User: The target is a MoaD/ThiS family protein from a Chloroflexota bacterium.

Target sequence: MQAMEATTAPTKVIYGVNELDLDLAGKSIRGIWKVLEQVLNIPRDAAVSVNGDRVQDDYVVRPGDEIEFQKQAGVKGRSA

Starting nanobody, numbered sequentially along its chain: QVQLQESGGGLVQPGGSLRLSCAASGSISSSLAVGWYRQPPGKQREWVATIFSLGNIFYADSVKGRFAISRDNAKNTVYLQMNDLKPEDTAVYYCNAADVDSSSWGQGTQVTVSS

Co-folded model of the target and the binder:
């Protein structure tokens, strides 16, 4: 039982078959993308939603947020 | 900014083991992710393993089951235990601490796997 409240709740990232609890509160989607792109091979033109709503890449993640990346159809690796 | 210094590289025979260390001069526990990357001779840098702030760990397919990443927050150090080393693991290994608008890289440590 933690003494801290919901402000320390982990965030969740969903991409394809991956569903991960991570500590992303306080980070922008842009910063998160840089890290996750390398680890999960997320395309730069992927769509991103938080709690089911599309967000801009400057959105700052809050505790408990559920972040979903969705791959767009296209060429692997790099889009022009 | 966090300054990173890798150590523990060297020459090892196939099947051998090495443990790399990435020591930080600042708080590494506040970074979103700390990872190991490697650059084989004449090739682009490639991702090896990442540990996130909550302890979630990911590996590249080529090293799963052989490498283990870990973190000691009290020492501001991340480790990469490399077992069952193969010639294709030969590379300069870099540590990276990533956050929102910045990332910090170490200078690298050479790992050479050769009989």
């Amino acid at each position: 039982m933690q003494a801290m409240e919901a402000t320390t709740a982990p965030t969740k990232v969903i991409y394809g078959v991956n569903e991960l609890d991570l500590d992303l509160a306080g980070k922008s989607i842009r910063g998160i993308w840089k890290v996750l792109e390398q680890v999960l091979n997320i395309p730069r033109d992927a769509a991103v939603s938080v709690n089911g709503d599309r967000v801009q890449d400057d959105y700052v993640v809050r505790p408990g947020d559920e972040i979903e990346f969705q791959k767009q159809a296209g060429v692997k690796g790099r889009s022009a | 900014q966090v300054q990173l210094q890798e150590s523990g590289g060297g020459l090892v025979q196939p099947g051998g083991s090495l443990r790399l260390s990435c020591a930080a001069s600042g708080s590494i526990s506040s970074s979103l992710a700390v990872g190991w990357y490697r650059q084989p001779p004449g090739k682009q840098r490639e991702w090896v393993a990442t540990i996130f702030s909550l302890g979630n760990i990911f590996y590249a397919d080529s090293v799963k089951g052989r490498f283990a990443i870990s973190r000691d927050n009290a020492k501001n150090t991340v480790y990469l235990q490399m077992n069952d080393l193969k010639p294709e693991d030969t590379a300069v290994y870099y540590c990276n601490a990533a956050d929102v608008d910045s990332s910090s890289w170490g200078q690298g440590t050479q790992v050479t796997v050769s009989s």

Every structure and binding outcome here is a prediction, with nothing measured. What does F52I+L54I+N56F do to the binder?

Expert: All three sit in CDR2. Phe52 rests against target Leu22, Val35, Leu36 and Val39, and Leu54 against target Leu22 and Asp23. Asn56 touches target Leu22 and hydrogen-bonds to the Asp21 backbone. The variant is less likely to bind, by the model, so the start remains the parent sequence. No reliable pose emerges, and the loss cannot be assigned to one substitution.

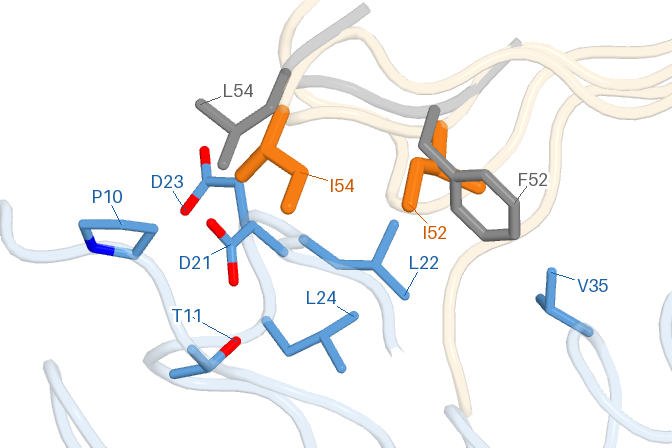
F52I and L54I are overlaid on the parent pose near target Leu22, Asp23 and Val35, with old side chains gray, new ones orange and target residues blue. Throughout, dashed lines are the polar contacts of just the one model drawn; the description keeps to bonds found in a majority of the models.

User: What about L54H+F58E?

Expert: Binder Leu54 touches target Leu22 and Asp23, while Phe58, also in CDR2, covers target Leu20, Val39 and Leu40. The pair is predicted to be damaging and is dropped. The model cannot place this variant with confidence. A charge beside that hydrophobic patch may be costly, though His54 could also contribute.

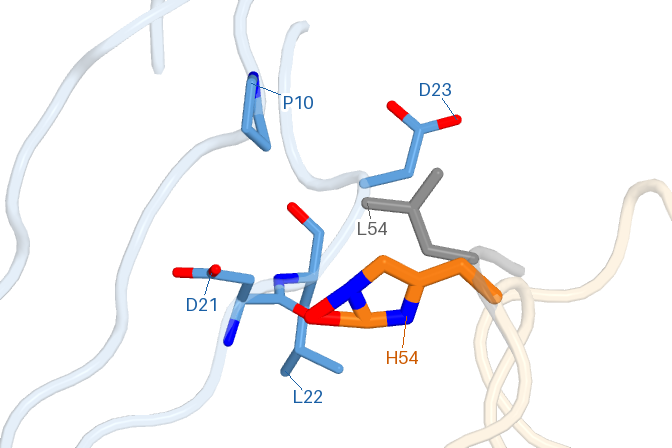
L54H is shown beside target Asp21, Leu22 and Asp23.

User: How does S53G+N56Y+D99E fare?

Expert: Binder Ser53 grazes target Asp23, Asn56 bonds to the target's Asp21 backbone, and Asp99 in CDR3 forms a salt bridge with target Lys27. The combination is predicted to be tolerated without gain, so the parent sequence stays. Tyr56 keeps the backbone bond and lies along target Leu20, Asp21 and Leu22, but Gly53 has no stable contact and Glu99 hardly reaches the lysine. Added packing may offset the lost bridge.

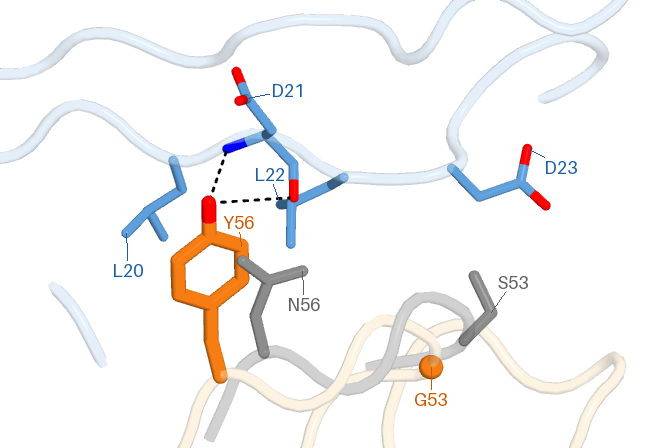
N56Y and S53G appear with target Leu20 through Asp23.

User: And S30H alone?

Expert: Binder Ser30, in CDR1, has no lasting contact with the target. By the model, binding is about as likely as before, and the substitution is not kept. His30 finds no steady partner either, which probably explains the result.

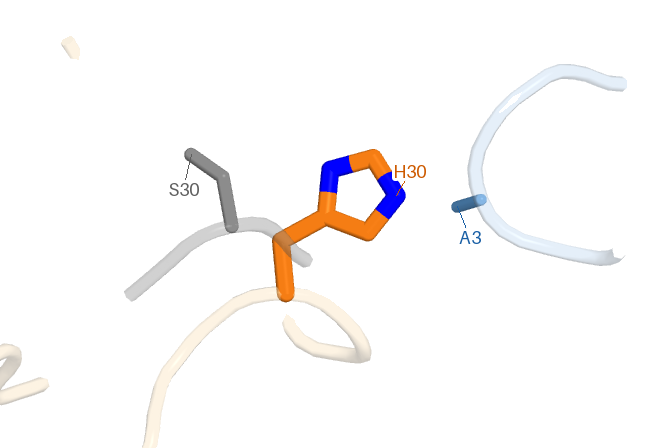
S30H is drawn with target Ala3.

User: What happens with A33Y+S53V?

Expert: Binder Ala33, in CDR1, only brushes target Val35, as Ser53 does target Asp23. The model rates this variant less likely to bind, leaving the parent sequence in place. It has no dependable pose, so contacts cannot explain the result or separate the two substitutions.

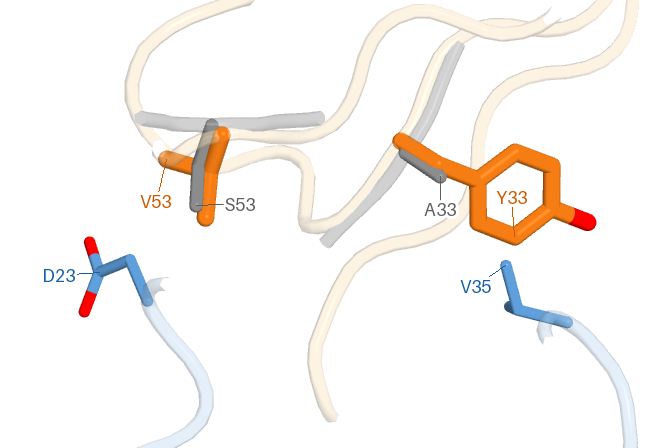
A33Y and S53V are overlaid on the parent pose near target Asp23 and Val35.

User: What about A33Y+F58N+D99S?

Expert: Binder Ala33 brushes target Val35, Phe58 covers target Leu20, Val39 and Leu40, and Asp99 pairs with target Lys27. This set is predicted to be advantageous and becomes the parent sequence.

Tyr33 lies against the target's helical Val35, Leu36 and Val39 and hydrogen-bonds to the Val35 backbone. Asn58 bonds to the backbone of target Val39. Ser99 only grazes target Val35, while binder Asp101 takes over the salt bridge. Hydrophobic packing plus backbone bonds plausibly suits this helix, whose valine and leucine side chains cannot form hydrogen bonds. No substitution earns the credit alone, and A33Y fares differently with different partners.

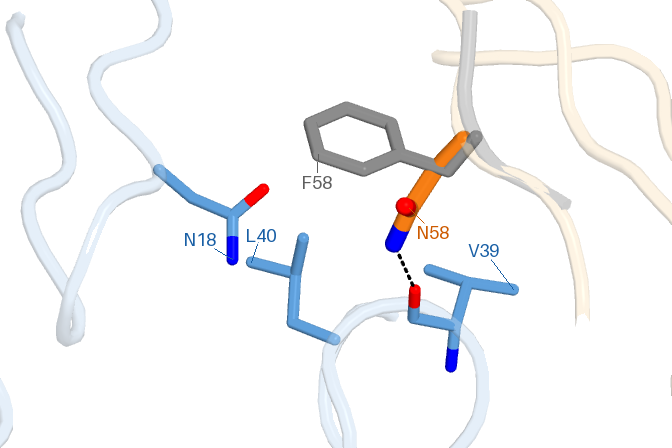
F58N is shown near target Asn18, Val39 and Leu40, with the earlier binder overlaid on the new pose.

User: What does L54A do?

Expert: In the current parent sequence, binder Leu54 leans on target Asp21. The variant is more likely to bind, by the model, and Ala54 is carried forward. Alanine makes only a glancing contact with that aspartate. A large hydrophobic side chain may be a poor neighbor for a carboxylate that prefers to stay hydrated.

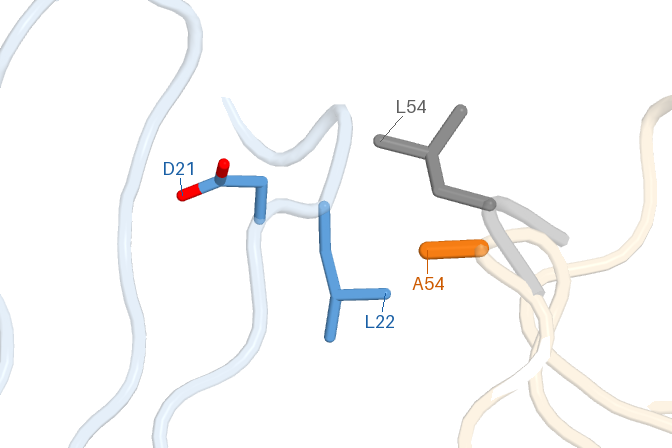
L54A appears beside target Asp21 and Leu22.

User: And L32N+S53F?

Expert: Binder Leu32, in CDR1, nestles against target Leu24 and Val35, and Ser53 skims target Leu22. The pair is predicted to be severely damaging and is discarded. No trustworthy pose results. Asparagine may suit the hydrophobic patch poorly, phenylalanine may crowd the target's strand, or both.

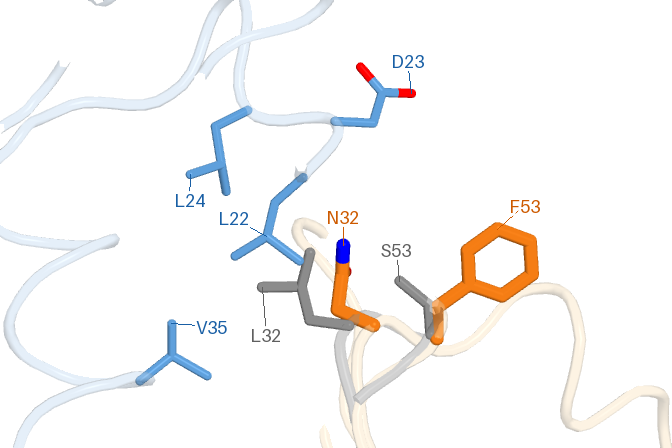
L32N and S53F are overlaid on the parent pose near target Leu22, Leu24 and Val35.

User: How about L32Y+T50I+S99I?

Expert: Binder Leu32 meets target Leu24 and Val35, Thr50 in CDR2 meets target Val39, and Ser99 grazes target Val35. Binding becomes far less likely, by the model, so the parent sequence stands. The variant's placement is uncertain. All three side chains grow, which suggests crowding without showing where.

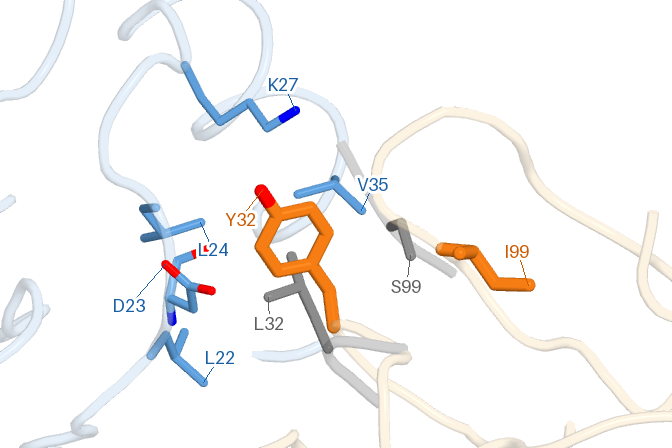
L32Y and S99I are overlaid on the parent pose near target Leu24, Lys27 and Val35.

User: What comes of S31Y+S53V?

Expert: Binder Ser31, in CDR1, has no steady target partner, and Ser53 skims target Leu22. The prediction is advantageous, and both substitutions join the parent sequence. Tyr31 still makes no stable contact, and Val53 only brushes target Asp21 and Leu22. These contacts do not explain the gain, though an effect on loop shape is possible.

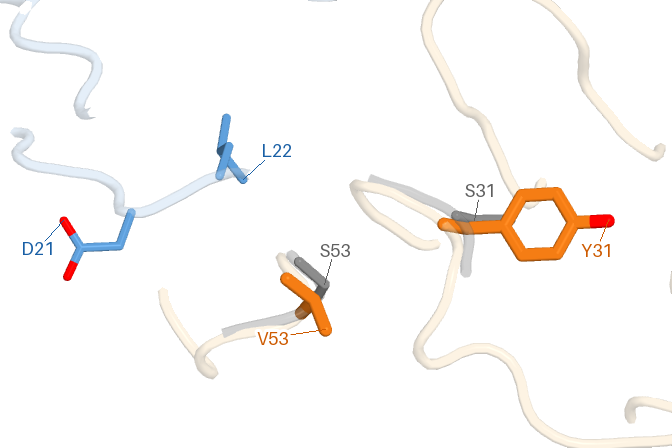
S53V and S31Y are drawn with target Asp21 and Leu22.

User: What about V34M+N58F?

Expert: Binder Val34, in CDR1, makes no lasting target contact, while Asn58 bonds to the backbone of target Val39. This variant is less likely to bind, by the model, and is set aside. Met34 also lacks a partner, and Phe58 rests on target Asn18, Leu20 and Leu40. Binder Phe52 gains contact with target Leu22, and Asn56 bonds to the target's Glu19 backbone. These additions may fail to repay the lost Asn58 bond, although Met34 could matter too.

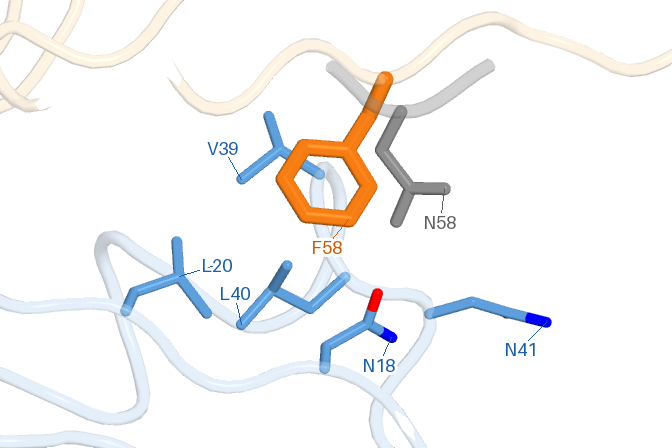
N58F is shown among target Asn18, Leu20, Val39 and Leu40.

User: And Y33F+V100L+D101S?

Expert: Binder Tyr33 lies on the target helix and bonds to its Val35 backbone. In CDR3, Val100 touches target Lys27, Gly31 and Ile32, and Asp101 pairs with that lysine. Together the substitutions are predicted to be highly damaging, and none is kept. Phe33 retains the packing without the hydrogen bond, Leu100 touches target Leu24, Lys27, Ile32 and Val35, and Ser101 has no stable contact. With so much packing left, losing the two polar interactions is the likely cause, though their shares are unknown.

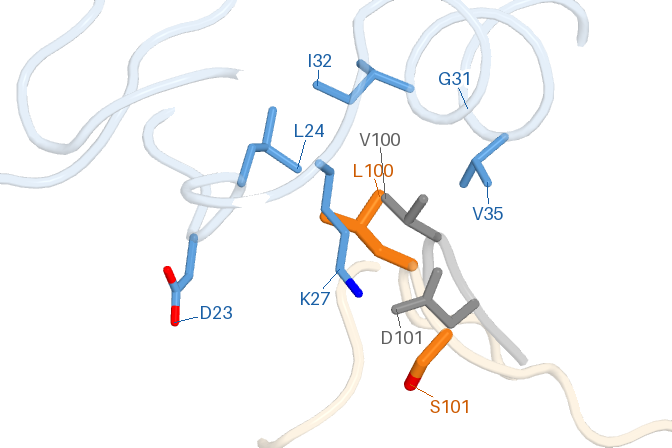
V100L and D101S appear with target Leu24, Lys27, Gly31, Ile32 and Val35.

User: How does T50E+F52Y+S99K fare?

Expert: Binder Thr50 touches target Val39, Phe52 now covers target Leu20, Val39 and Leu40, and Ser99 grazes target Val35. The model makes this variant much less likely to bind, so the parent sequence is unchanged. It yields no convincing pose. Burying two charges and a hydroxyl against hydrophobic side chains would probably be costly.

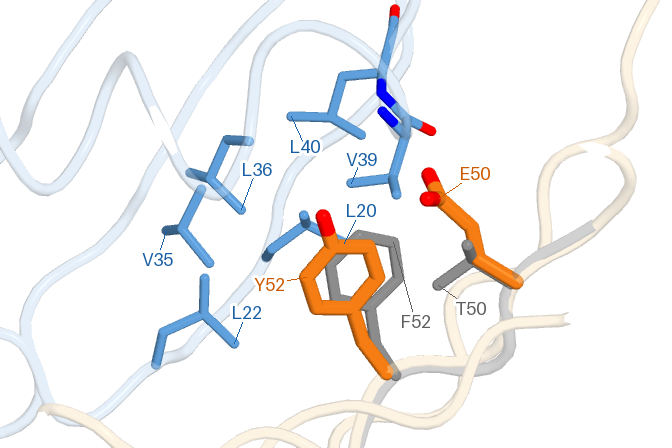
F52Y and T50E are overlaid on the parent pose near target Leu20, Val39 and Leu40.

User: What does Y33A do alone?

Expert: Binder Tyr33 spans target Val35, Leu36 and Val39 and bonds to the Val35 backbone. Reverting it is predicted to be severely damaging, so tyrosine stays. No reliable pose remains. This single substitution isolates position 33: although the starting design has alanine there, the present interface appears to depend on the ring, its hydroxyl, or both.

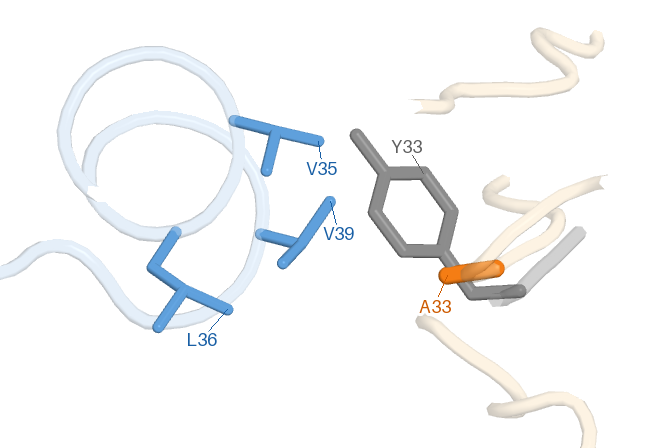
Y33A is shown against target Val35, Leu36 and Val39.

User: And N58L?

Expert: Binder Asn58 hydrogen-bonds to the backbone of target Val39. With leucine, binding is less likely, by the model, and asparagine is retained. Leu58 only skims target Asn18, Val39 and Leu40, and binder Phe52 loses its hold on the latter two. Leucine is similar in size but lacks the amide, which suggests that the bond also helps seat the nearby ring.

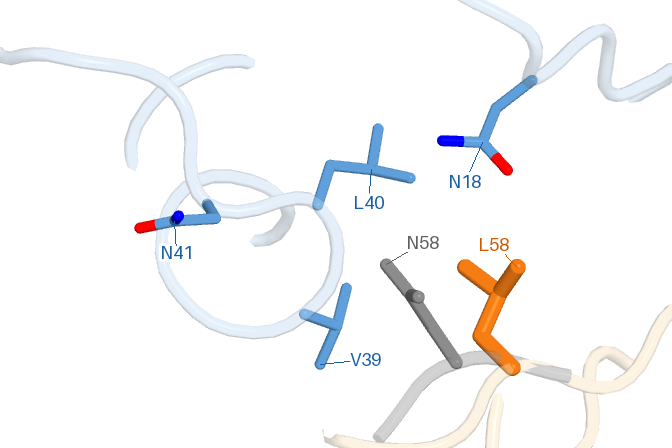
N58L is drawn with target Asn18, Val39 and Leu40.

User: What about F52I+V100W?

Expert: Binder Phe52 covers target Leu20, Val39 and Leu40, and Val100 fits against target Lys27, Gly31 and Ile32. The pair is predicted to be strongly damaging and is not adopted. The model settles on no clear pose. Isoleucine may cover too little of the hydrophobic patch, or tryptophan may be too large for the start of the helix.

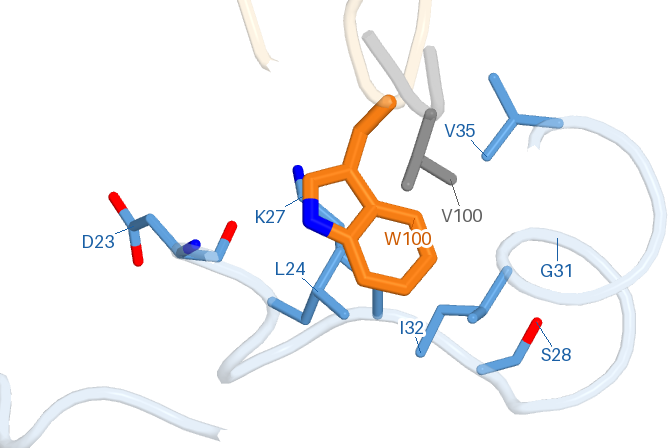
V100W is overlaid on the parent pose near target Lys27, Gly31 and Ile32.

User: What happens with Y33R+N58Y?

Expert: Binder Tyr33 and Asn58 bond to the backbones of target Val35 and Val39, respectively, with the ring covering Val35, Leu36 and Val39. By the model, the variant is less likely to bind, and the parent sequence holds.

Arg33 keeps its backbone bond but packs only against target Val35. Tyr58 bonds to target Asn18 instead and touches it along with Val39 and Leu40. Binder Asn56 gains a bond to the target's Glu19 backbone, while Phe52 loses target Leu40. Thinner helix coverage and the lost Asn58 bond may both contribute.

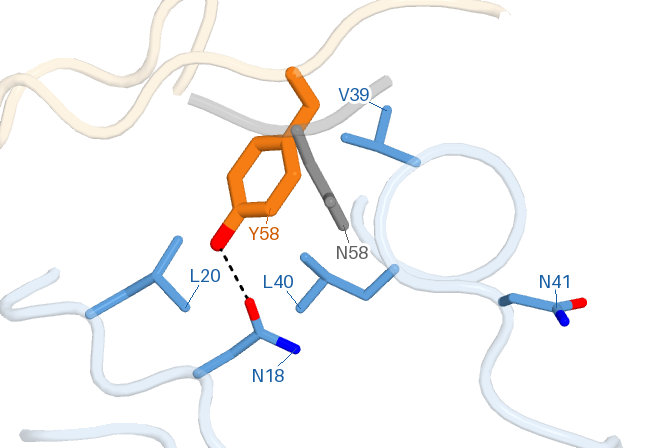
N58Y appears among target Asn18, Leu20, Val39 and Leu40.

User: And S30G+S103E?

Expert: Neither binder Ser30 in CDR1 nor Ser103 in CDR3 has a steady target contact. The pair is predicted to be tolerated, with no advantage, and is not carried forward. Gly30 and Glu103 also lack stable contacts, which is probably why little changes.

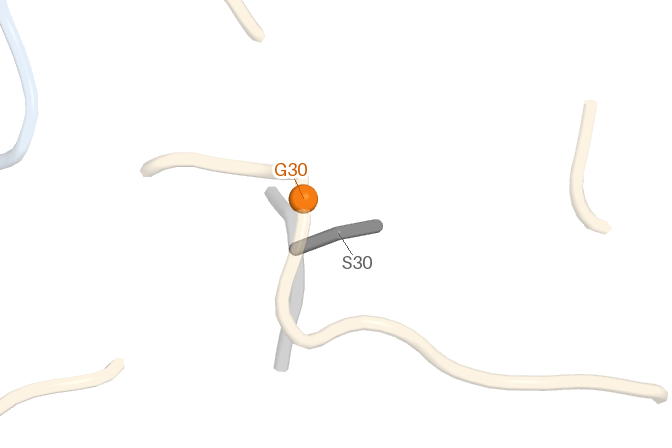
S30G is shown with no target residue near enough to draw.

User: Which design is best overall, and what does this target want from a binder?

Expert: The best carries S31Y+A33Y+S53V+L54A+F58N+D99S. By the model, it is far more likely to bind than the start, and its interface is predicted with confidence.

Final sequence: QVQLQESGGGLVQPGGSLRLSCAASGSISSYLYVGWYRQPPGKQREWVATIFVAGNINYADSVKGRFAISRDNAKNTVYLQMNDLKPEDTAVYYCNAASVDSSSWGQGTQVTVSS

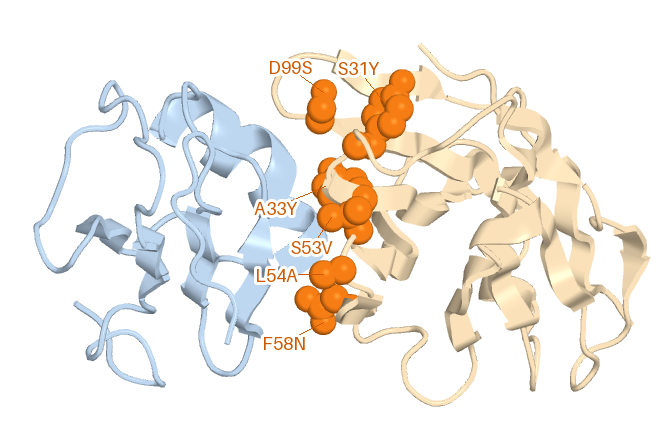
The whole final complex shows the target in pale blue and the binder in pale orange, with side chains that differ from the start as orange spheres.

The predictions favor hydrophobic coverage of the target's helical face and adjoining strand, secured by a few polar interactions. Binder Tyr33 supplies both, covering target Val35, Leu36 and Val39 while bonding to the Val35 backbone. Asn58 offers a small amide to the target's Val39 backbone. Single substitutions support both choices, as well as alanine over leucine at binder position 54, beside target Asp21.

Support for the rest comes from contacts and combined substitutions. Binder Leu32 covers target Leu22, Leu24 and Val35, and aromatic Phe52 covers target Leu20, Val39 and Leu40. Framework Trp47 and small Thr50 meet target Val39, while Asn56 rests on target Leu20. In CDR3, compact Val100 fits by target Gly31 and Ile32, and acidic Asp101 pairs with target Lys27.

The predictions disfavor variants that give up the two helix backbone bonds or the Asp101 salt bridge, bring charge onto the hydrophobic face, or add bulk at binder positions 32, 50 or 100, although most of that evidence involves several substitutions at once. Extra contacts alone do not make predicted binding more likely.